Engineer: The target is a putative PBP/GOBP family protein from Cimicomorpha.

Target sequence: MAHFKKVICTLTVLFLALVSGYKEELRATMKSCKNGQDVTDAEIEEFMKPLIPKTDEEKCLMACVFKAFNVIDNGHYDPKIALAVASDLMKNEPEKLQKIKNIIDHCGDDVPRKMDNECELASEIMQCVVKYEREVGIA

Starting minibinder: SIRARVREFLEAVREDTGDEELVRKLEEMFDRAFDAADELRAEAAAESGGGGDEAGAEAVELRAMKILLNALRDVMPELREYMREKARQ

Computed backbone of the complex, before any changes:
């Protein structure tokens, strides 16, 4: 019987609360990286997609977020840390995690491990990620 | 709060199923996620050098929120399996 109406309702509310909380933490991180400037909903949606940053401002914002995750540190890209962060984010999706591991492994070869310009380093990381995502079909 | 929403969900599971074993299992899954999120925060605090690292602190909270969202994703197949078993009876 369809006796799970309350379960479905409360599950939906919980899901929406978690997604909203996640977006608000991302907004706070990005705002901190913009020296307290407001972050638009469009900027949040763009960052949640694997997109190549187009402007210097976008590149530097992404670099700052990668630094907040320790993926970039003092011009160094650390693919082991990138994998650790991805593992936290995707631990319940082992097929996607394997695909991300493959992307990070390839990008460890293609992305410079050191660049003086951290903003360009972040752009290089995303260019590689988007290239291999298209080839392996990660959703 | 997320804890309040989890509590409401677990109560709804109890009301709709009457199955205390299911409720306890789901509660444990969420409790493990809350503990993992707290441990992540504790590790980050121990590593933090302080001083103007607000983006790092918010990135820690972002990862913590993802742990909780992943726990919900774990819960969904448990419910789907339970509902499938009930439909067979």
């Amino acid at each position: 019987m369809a006796h799970f109406k309350k379960v479905i309702c409360t599950l939906t509310v919980l899901f929406l609360a978690l997604v909203s909380g996640y977006k608000e933490e991302l907004r706070a991180t990005m705002k901190s990286c913009k020296n307290g400037q407001d972050v638009t909903d469009a900027e949040i949606e763009e960052f949640m997609k694997p997109l190549i940053p187009k402007t210097d401002e976008e590149k530097c914002l992404m670099a700052c977020v990668f630094k907040a995750f320790n993926v970039i540190d003092n011009g160094h890209y650390d693919p082991k840390i990138a994998l650790a962060v991805a593992s936290d984010l995707m631990k319940n999706e082992p097929e996607k995690l394997q695909k991300i591991k493959n992307i990070i492994d390839h990008c460890g070869d293609d992305v410079p491990r050191k660049m003086d310009n951290e903003c360009e380093l972040a752009s290089e990381i995303m260019q590689c990620v988007v290239k291999y995502e298209r080839e392996v079909g990660i959703a | 709060s997320i804890r309040a929403r989890v509590r409401e969900f677990l109560e709804a599971v109890r009301e709709d199923t009457g199955d205390e074993e299911l409720v306890r299992k789901l509660e444990e899954m969420f409790d493990r996620a809350f503990d993992a999120a707290d441990e992540l925060r504790a590790e980050a605090a121990a590593e933090s050098g302080g001083g103007g690292d607000e983006a790092g602190a918010e990135a820690v909270e972002l990862r913590a929120m993802k742990i909780l969202l992943n726990a919900l994703r774990d819960v969904m197949p448990e419910l789907r399996e339970y509902m499938r078993e009930k439909a067979r009876q």

Analyst: All structures and effects of sequence changes here are computed predictions, not measurements.

Engineer: What does D16P/E58D do to the binder?

Analyst: It ranks far worse than the starting design, our reference. In the binder's first helix, Asp16 lies against the target's His3, Phe4 and Val7 and hydrogen-bonds to the backbone of Lys6 and Val7. Proline retains only the His3 contact and may distort the helix. In the third helix, Asp58 keeps its contacts but puts negative charge near the target's Glu25. Either substitution could be costly.

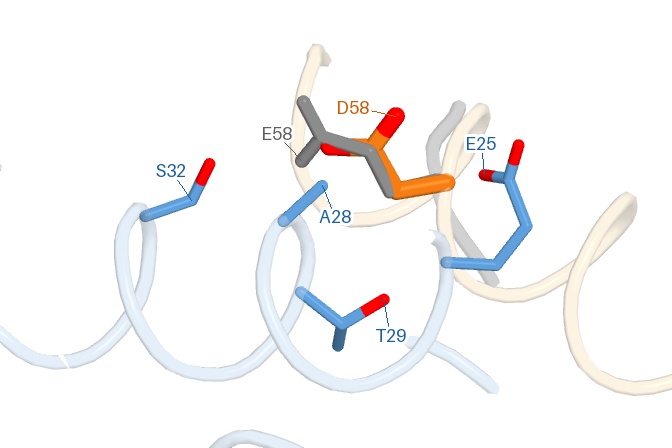
E58D beside target Glu25, Ala28, Thr29 and Ser32, with the old side chain gray, the new one orange and target residues blue. The close-ups each come from a single predicted structure, whose polar contacts are dashed; the text follows the consensus of the predictions, so the two can differ.

Engineer: How about L72M/R73P?

Analyst: This variant also ranks far worse, and has no reliable placement on the target. In the reference's third helix, Leu72 nestles among the target's Leu11, Leu14, Phe15 and Leu18, while Arg73 forms a salt bridge with target Glu93. Methionine stays hydrophobic, but proline removes the charge and a helical hydrogen bond. That makes proline the likelier cause, though it isn't isolated.

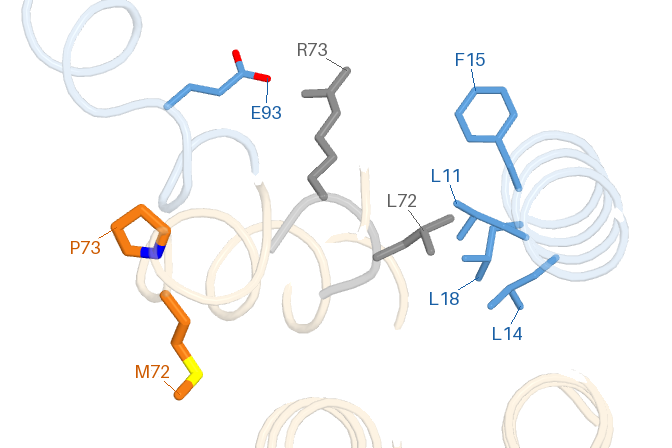
L72M/R73P overlaid on the reference pose, with target Leu11, Leu14, Phe15, Leu18 and Glu93.

Engineer: And L62F/M65F, in the same helix?

Analyst: It is expected to be a stronger binder and becomes the reference. Like the leucine, Phe62 touches the target's Tyr22, Leu26 and Phe69, but it trades Glu25 for Leu89. Phe65 keeps methionine's contacts with target Leu18, Gly21 and Tyr22 and adds Glu25. The rings plausibly fill this largely hydrophobic surface better, although their contributions can't be separated. The binder's Glu58 also gains a hydrogen bond to target Ser32.

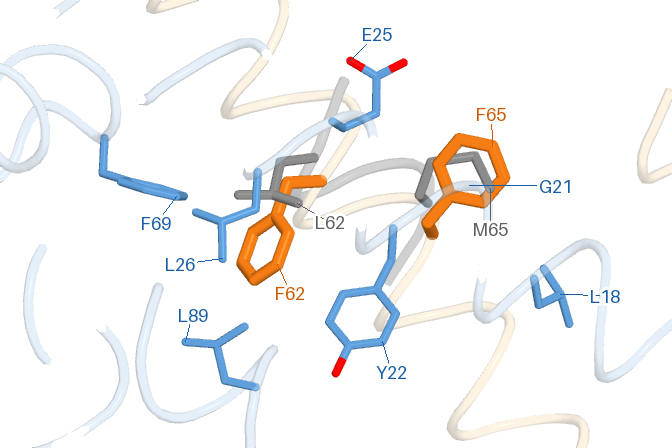
L62F/M65F among target Leu18, Gly21, Tyr22, Glu25, Leu26, Phe69 and Leu89.

Engineer: What happens with F62H/L79K?

Analyst: Predicted binding is far weaker, and the pose becomes uncertain. Histidine puts a smaller, polar ring where Phe62 met hydrophobic side chains. Further along the third helix, Leu79 only grazes the target's Val7 and Leu11, but lysine would bring a charge near them. Both substitutions may be poor matches for nonpolar surroundings.

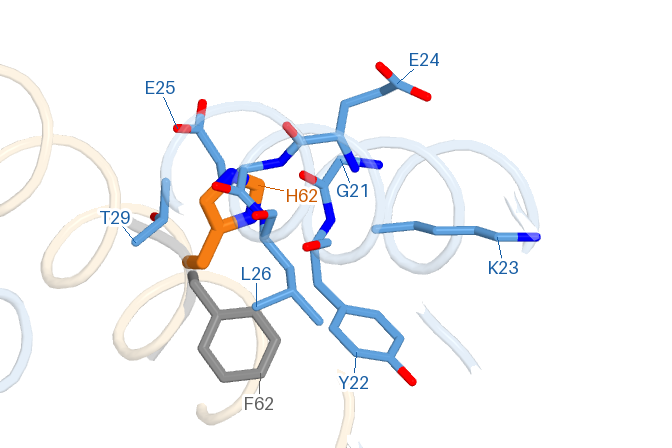
F62H overlaid on the reference pose, near target Gly21 through Leu26 and Thr29.

Engineer: What about P77K alone?

Analyst: The ranking is essentially unchanged, so the reference stays. Pro77, in the binder's third helix, has no consistent target contact, and lysine merely brushes the target's Asn92. This position seems peripheral to the interface.

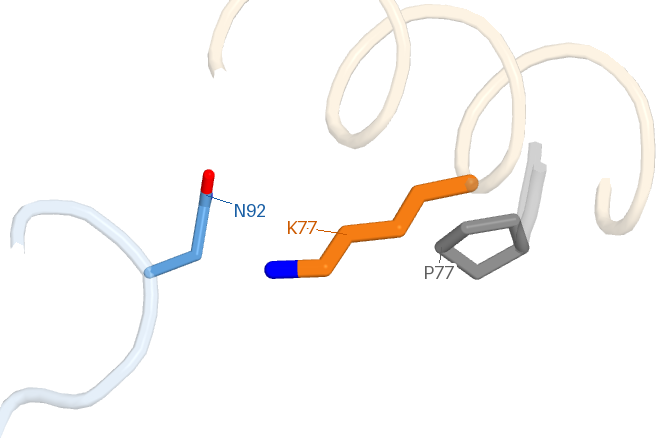
P77K near target Asn92.

Engineer: How does A55R/F62L compare?

Analyst: It ranks worse. Back as leucine, binder residue 62 regains the target's Glu25 and gives up Leu89. Ala55, earlier in that helix, lightly touches target Thr29, Ser32, Cys33 and Ala68, whereas arginine skims only Ala68. The binder's hydrogen bonds to Thr29, Ser32 and Asp88 disappear too. This fits a preference for Phe62, but the bulky arginine could also be responsible.

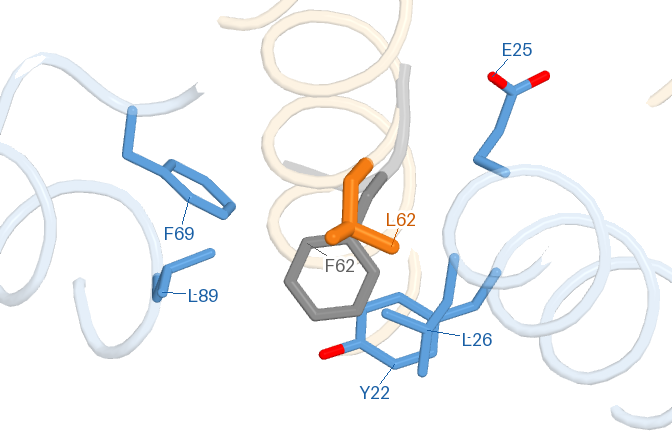
F62L with target Tyr22, Glu25, Leu26, Phe69 and Leu89.

Engineer: Where does I67H/R73A land?

Analyst: Far below the reference, without a dependable pose. Both sites are in the binder's third helix, where Ile67 rests against the target's Asp88 and Arg73 now against Asn92. Alanine would shorten that reach, and histidine changes the shape next to Asp88. These modest contacts don't readily explain so large a drop.

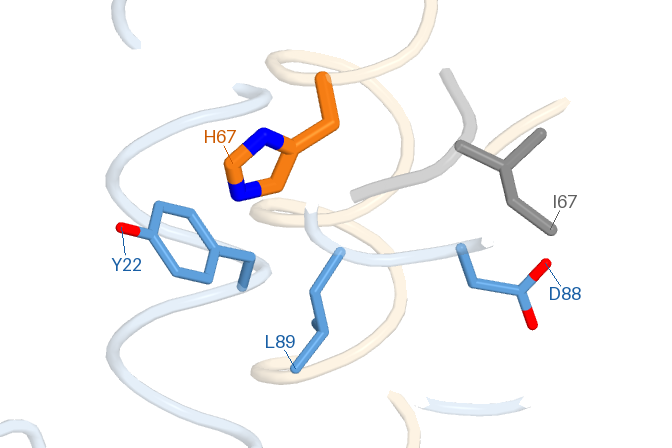
I67H overlaid on the reference pose, beside target Tyr22, Asp88 and Leu89.

Engineer: What does R63L do by itself?

Analyst: The variant is expected to be a far weaker binder, and no convincing complex emerges. Arg63, in the binder's third helix, lies along the target's Phe69 and Val85 and forms a salt bridge with Asp88. Leucine offers hydrophobic surface but neither the length nor the charge. With only one substitution, the loss belongs to this position, and the missing salt bridge is a likely reason.

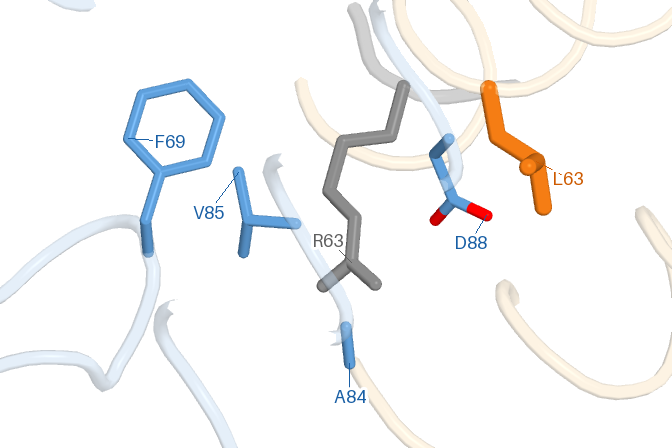
R63L overlaid on the reference pose, with target Phe69, Ala84, Val85 and Asp88.

Engineer: And R63E/L68I?

Analyst: It too ranks far worse, with its placement unresolved. Glu63 would face the target's Asp88 with a like charge, turning attraction into repulsion. The binder's Leu68 touches target Leu18, and isoleucine branches closer to the backbone, which could alter that fit. Given R63L, losing the arginine may be explanation enough.

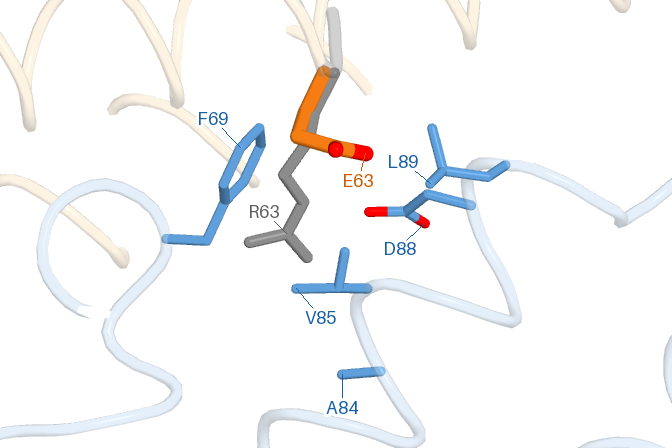
R63E overlaid on the reference pose, with target Phe69, Ala84, Val85, Asp88 and Leu89.

Engineer: What comes of A59L/A87S?

Analyst: A far worse ranking. In the binder's third helix, Ala59 sits against the target's Ala68 and Phe69, its backbone hydrogen-bonded to Thr29. Leucine keeps all that and adds packing with Thr29 and Val65. However, the binder's Phe62 loses Leu89, and hydrogen bonds to target Ser32 and Asp88 vanish, so the extra bulk may be displacing the helix. Ser87 also drops alanine's faint contact with target Met1, and its share is unknown.

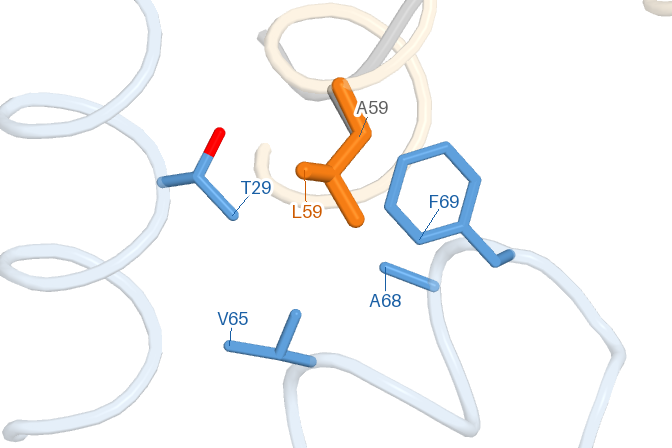
A59L against target Thr29, Val65, Ala68 and Phe69.

Engineer: What if the only substitution is A87P?

Analyst: That is expected to be a weaker binder. Near the end of the third helix, the slight touch on the target's Met1 goes, while the binder's Asn70 gains contact with target Lys91. Those changes explain little. Proline may disturb the end of the helix.

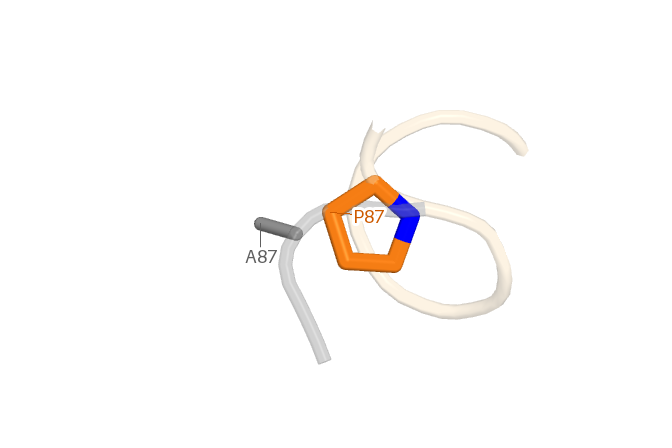
A87P with the reference binder overlaid on the new pose, and no target residue close enough to draw.

Engineer: How does V6L/M83H fare?

Analyst: It ranks far worse, and the binder finds no well-defined position. Val6, in its first helix, meets the target's Leu14, and Met83, in the third, meets Phe4. Leucine could crowd the first contact, while histidine makes the second more polar. Either might account for the result.

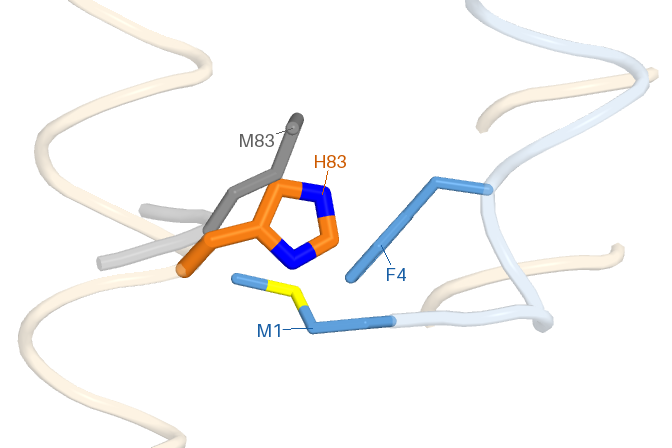
M83H overlaid on the reference pose, near target Met1 and Phe4.

Engineer: What about V13T/E58A?

Analyst: This pair ranks better and is carried forward as the reference. Thr13, in the first helix, preserves valine's contact with the target's Val7. Ala58 still touches target Ala28 and Thr29 but gives up the Ser32 hydrogen bond, so that bond appears dispensable. Removing negative charge near target Glu25 may help, and alanine favors helices. The binder's Asp16 also gains a hydrogen bond to the backbone of target Lys5. Neither substitution can take sole credit.

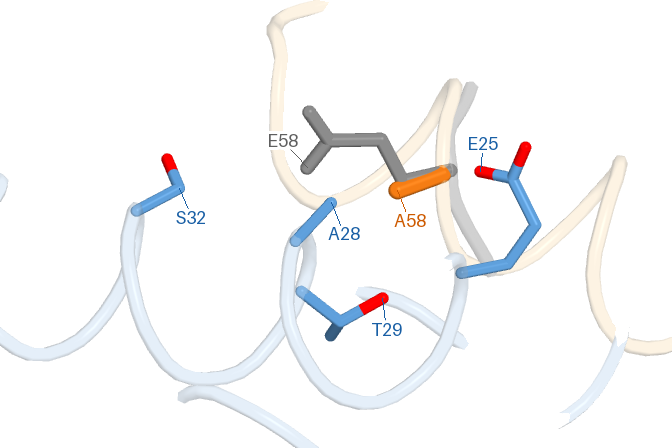
E58A beside target Glu25, Ala28, Thr29 and Ser32.

Engineer: And K66A on top of that?

Analyst: Predicted binding is stronger, making this the new reference. Residue 66, in the binder's third helix, contacts the target's Tyr22 and Leu89 as either lysine or alanine, and the binder's Leu69 now reaches target Val19. The lysine had no salt bridge, so removing it probably spares a charge from partial burial and lets the helix settle more snugly.

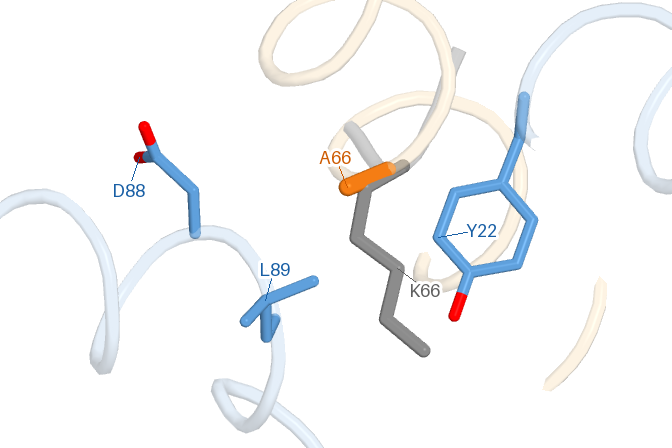
K66A with target Tyr22, Asp88 and Leu89.

Engineer: What is the effect of D16E/I67R?

Analyst: It ranks about level with the reference, which stays. Glu16 retains the hydrogen bonds to the target's backbone at Lys5, Lys6 and Val7 but loses His3. Arg67 adds a salt bridge with target Asp88, while the binder's Met76 loses target Leu11. Gains and losses may cancel, or the extra bridge may add little where Arg63 already pairs with Asp88.

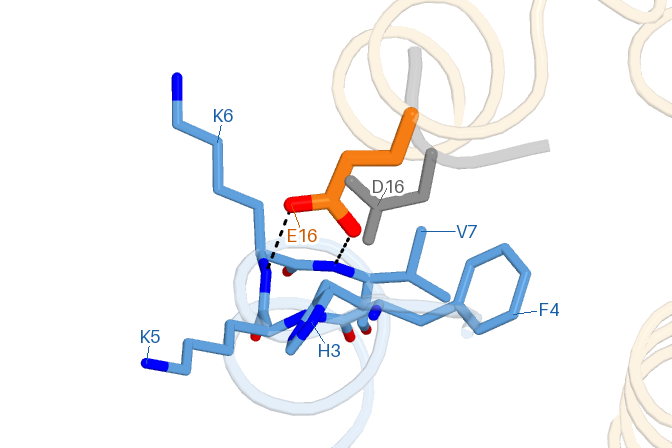
D16E alongside target His3, Phe4, Lys5, Lys6 and Val7.

Engineer: How does E8S/F9Y do?

Analyst: It ranks far worse and yields no trustworthy pose. In the binder's first helix, Glu8 hardly reaches the target's Thr10, whereas Phe9 lies against Thr10 and Leu11. Tyrosine may push a hydroxyl into a snug, mostly nonpolar site, and serine may weaken the helix. Their effects aren't separated.

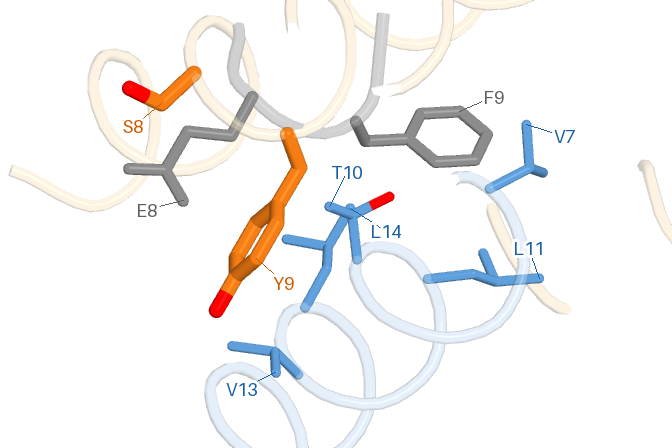
E8S/F9Y overlaid on the reference pose, with target Val7, Thr10, Leu11, Val13 and Leu14.

Engineer: Which design is best overall?

Analyst: The one carrying V13T/E58A/L62F/M65F/K66A. It ranks far better than the start, and its interface is predicted with confidence.

Final sequence: SIRARVREFLEATREDTGDEELVRKLEEMFDRAFDAADELRAEAAAESGGGGDEAGAAAVEFRAFAILLNALRDVMPELREYMREKARQ

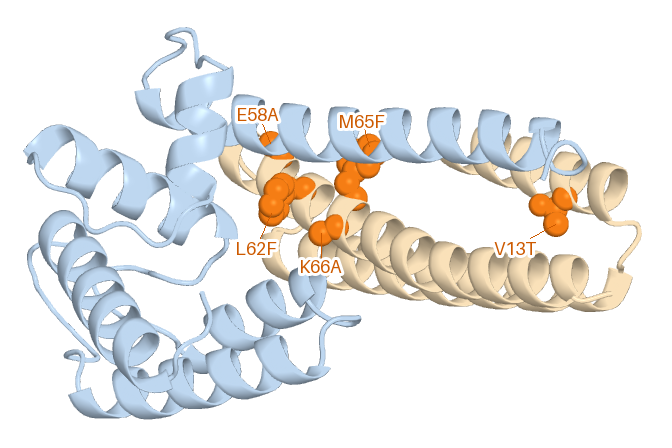
The final complex, with the target pale blue, the binder pale orange and side chains that differ from the start as orange spheres.

Engineer: So what does this target want from a binder?

Analyst: The predictions favor hydrophobic coverage of the target's first helix, from Val7 to Tyr22, and of the neighboring Phe4. The binder's Ile2, Val6, Phe9, Leu69, Leu72 and Met83 provide much of it, with an acidic residue at 16 hydrogen-bonding to the target's backbone.

In the binder's third helix, they favor phenylalanines at 62 and 65 around target Tyr22, alanine at 66, and arginine at 63 paired with target Asp88. The evidence for 63 and 66 is clearest, since each changes alone. Alanine at 58 and 59 is supported only by paired substitutions.

They disfavor new prolines in these helices and, more tentatively, bulk at 59, negative charge near target Glu25, and polar groups at binder positions 9, 62, 79 and 83. An added contact or salt bridge does not by itself mean stronger predicted binding.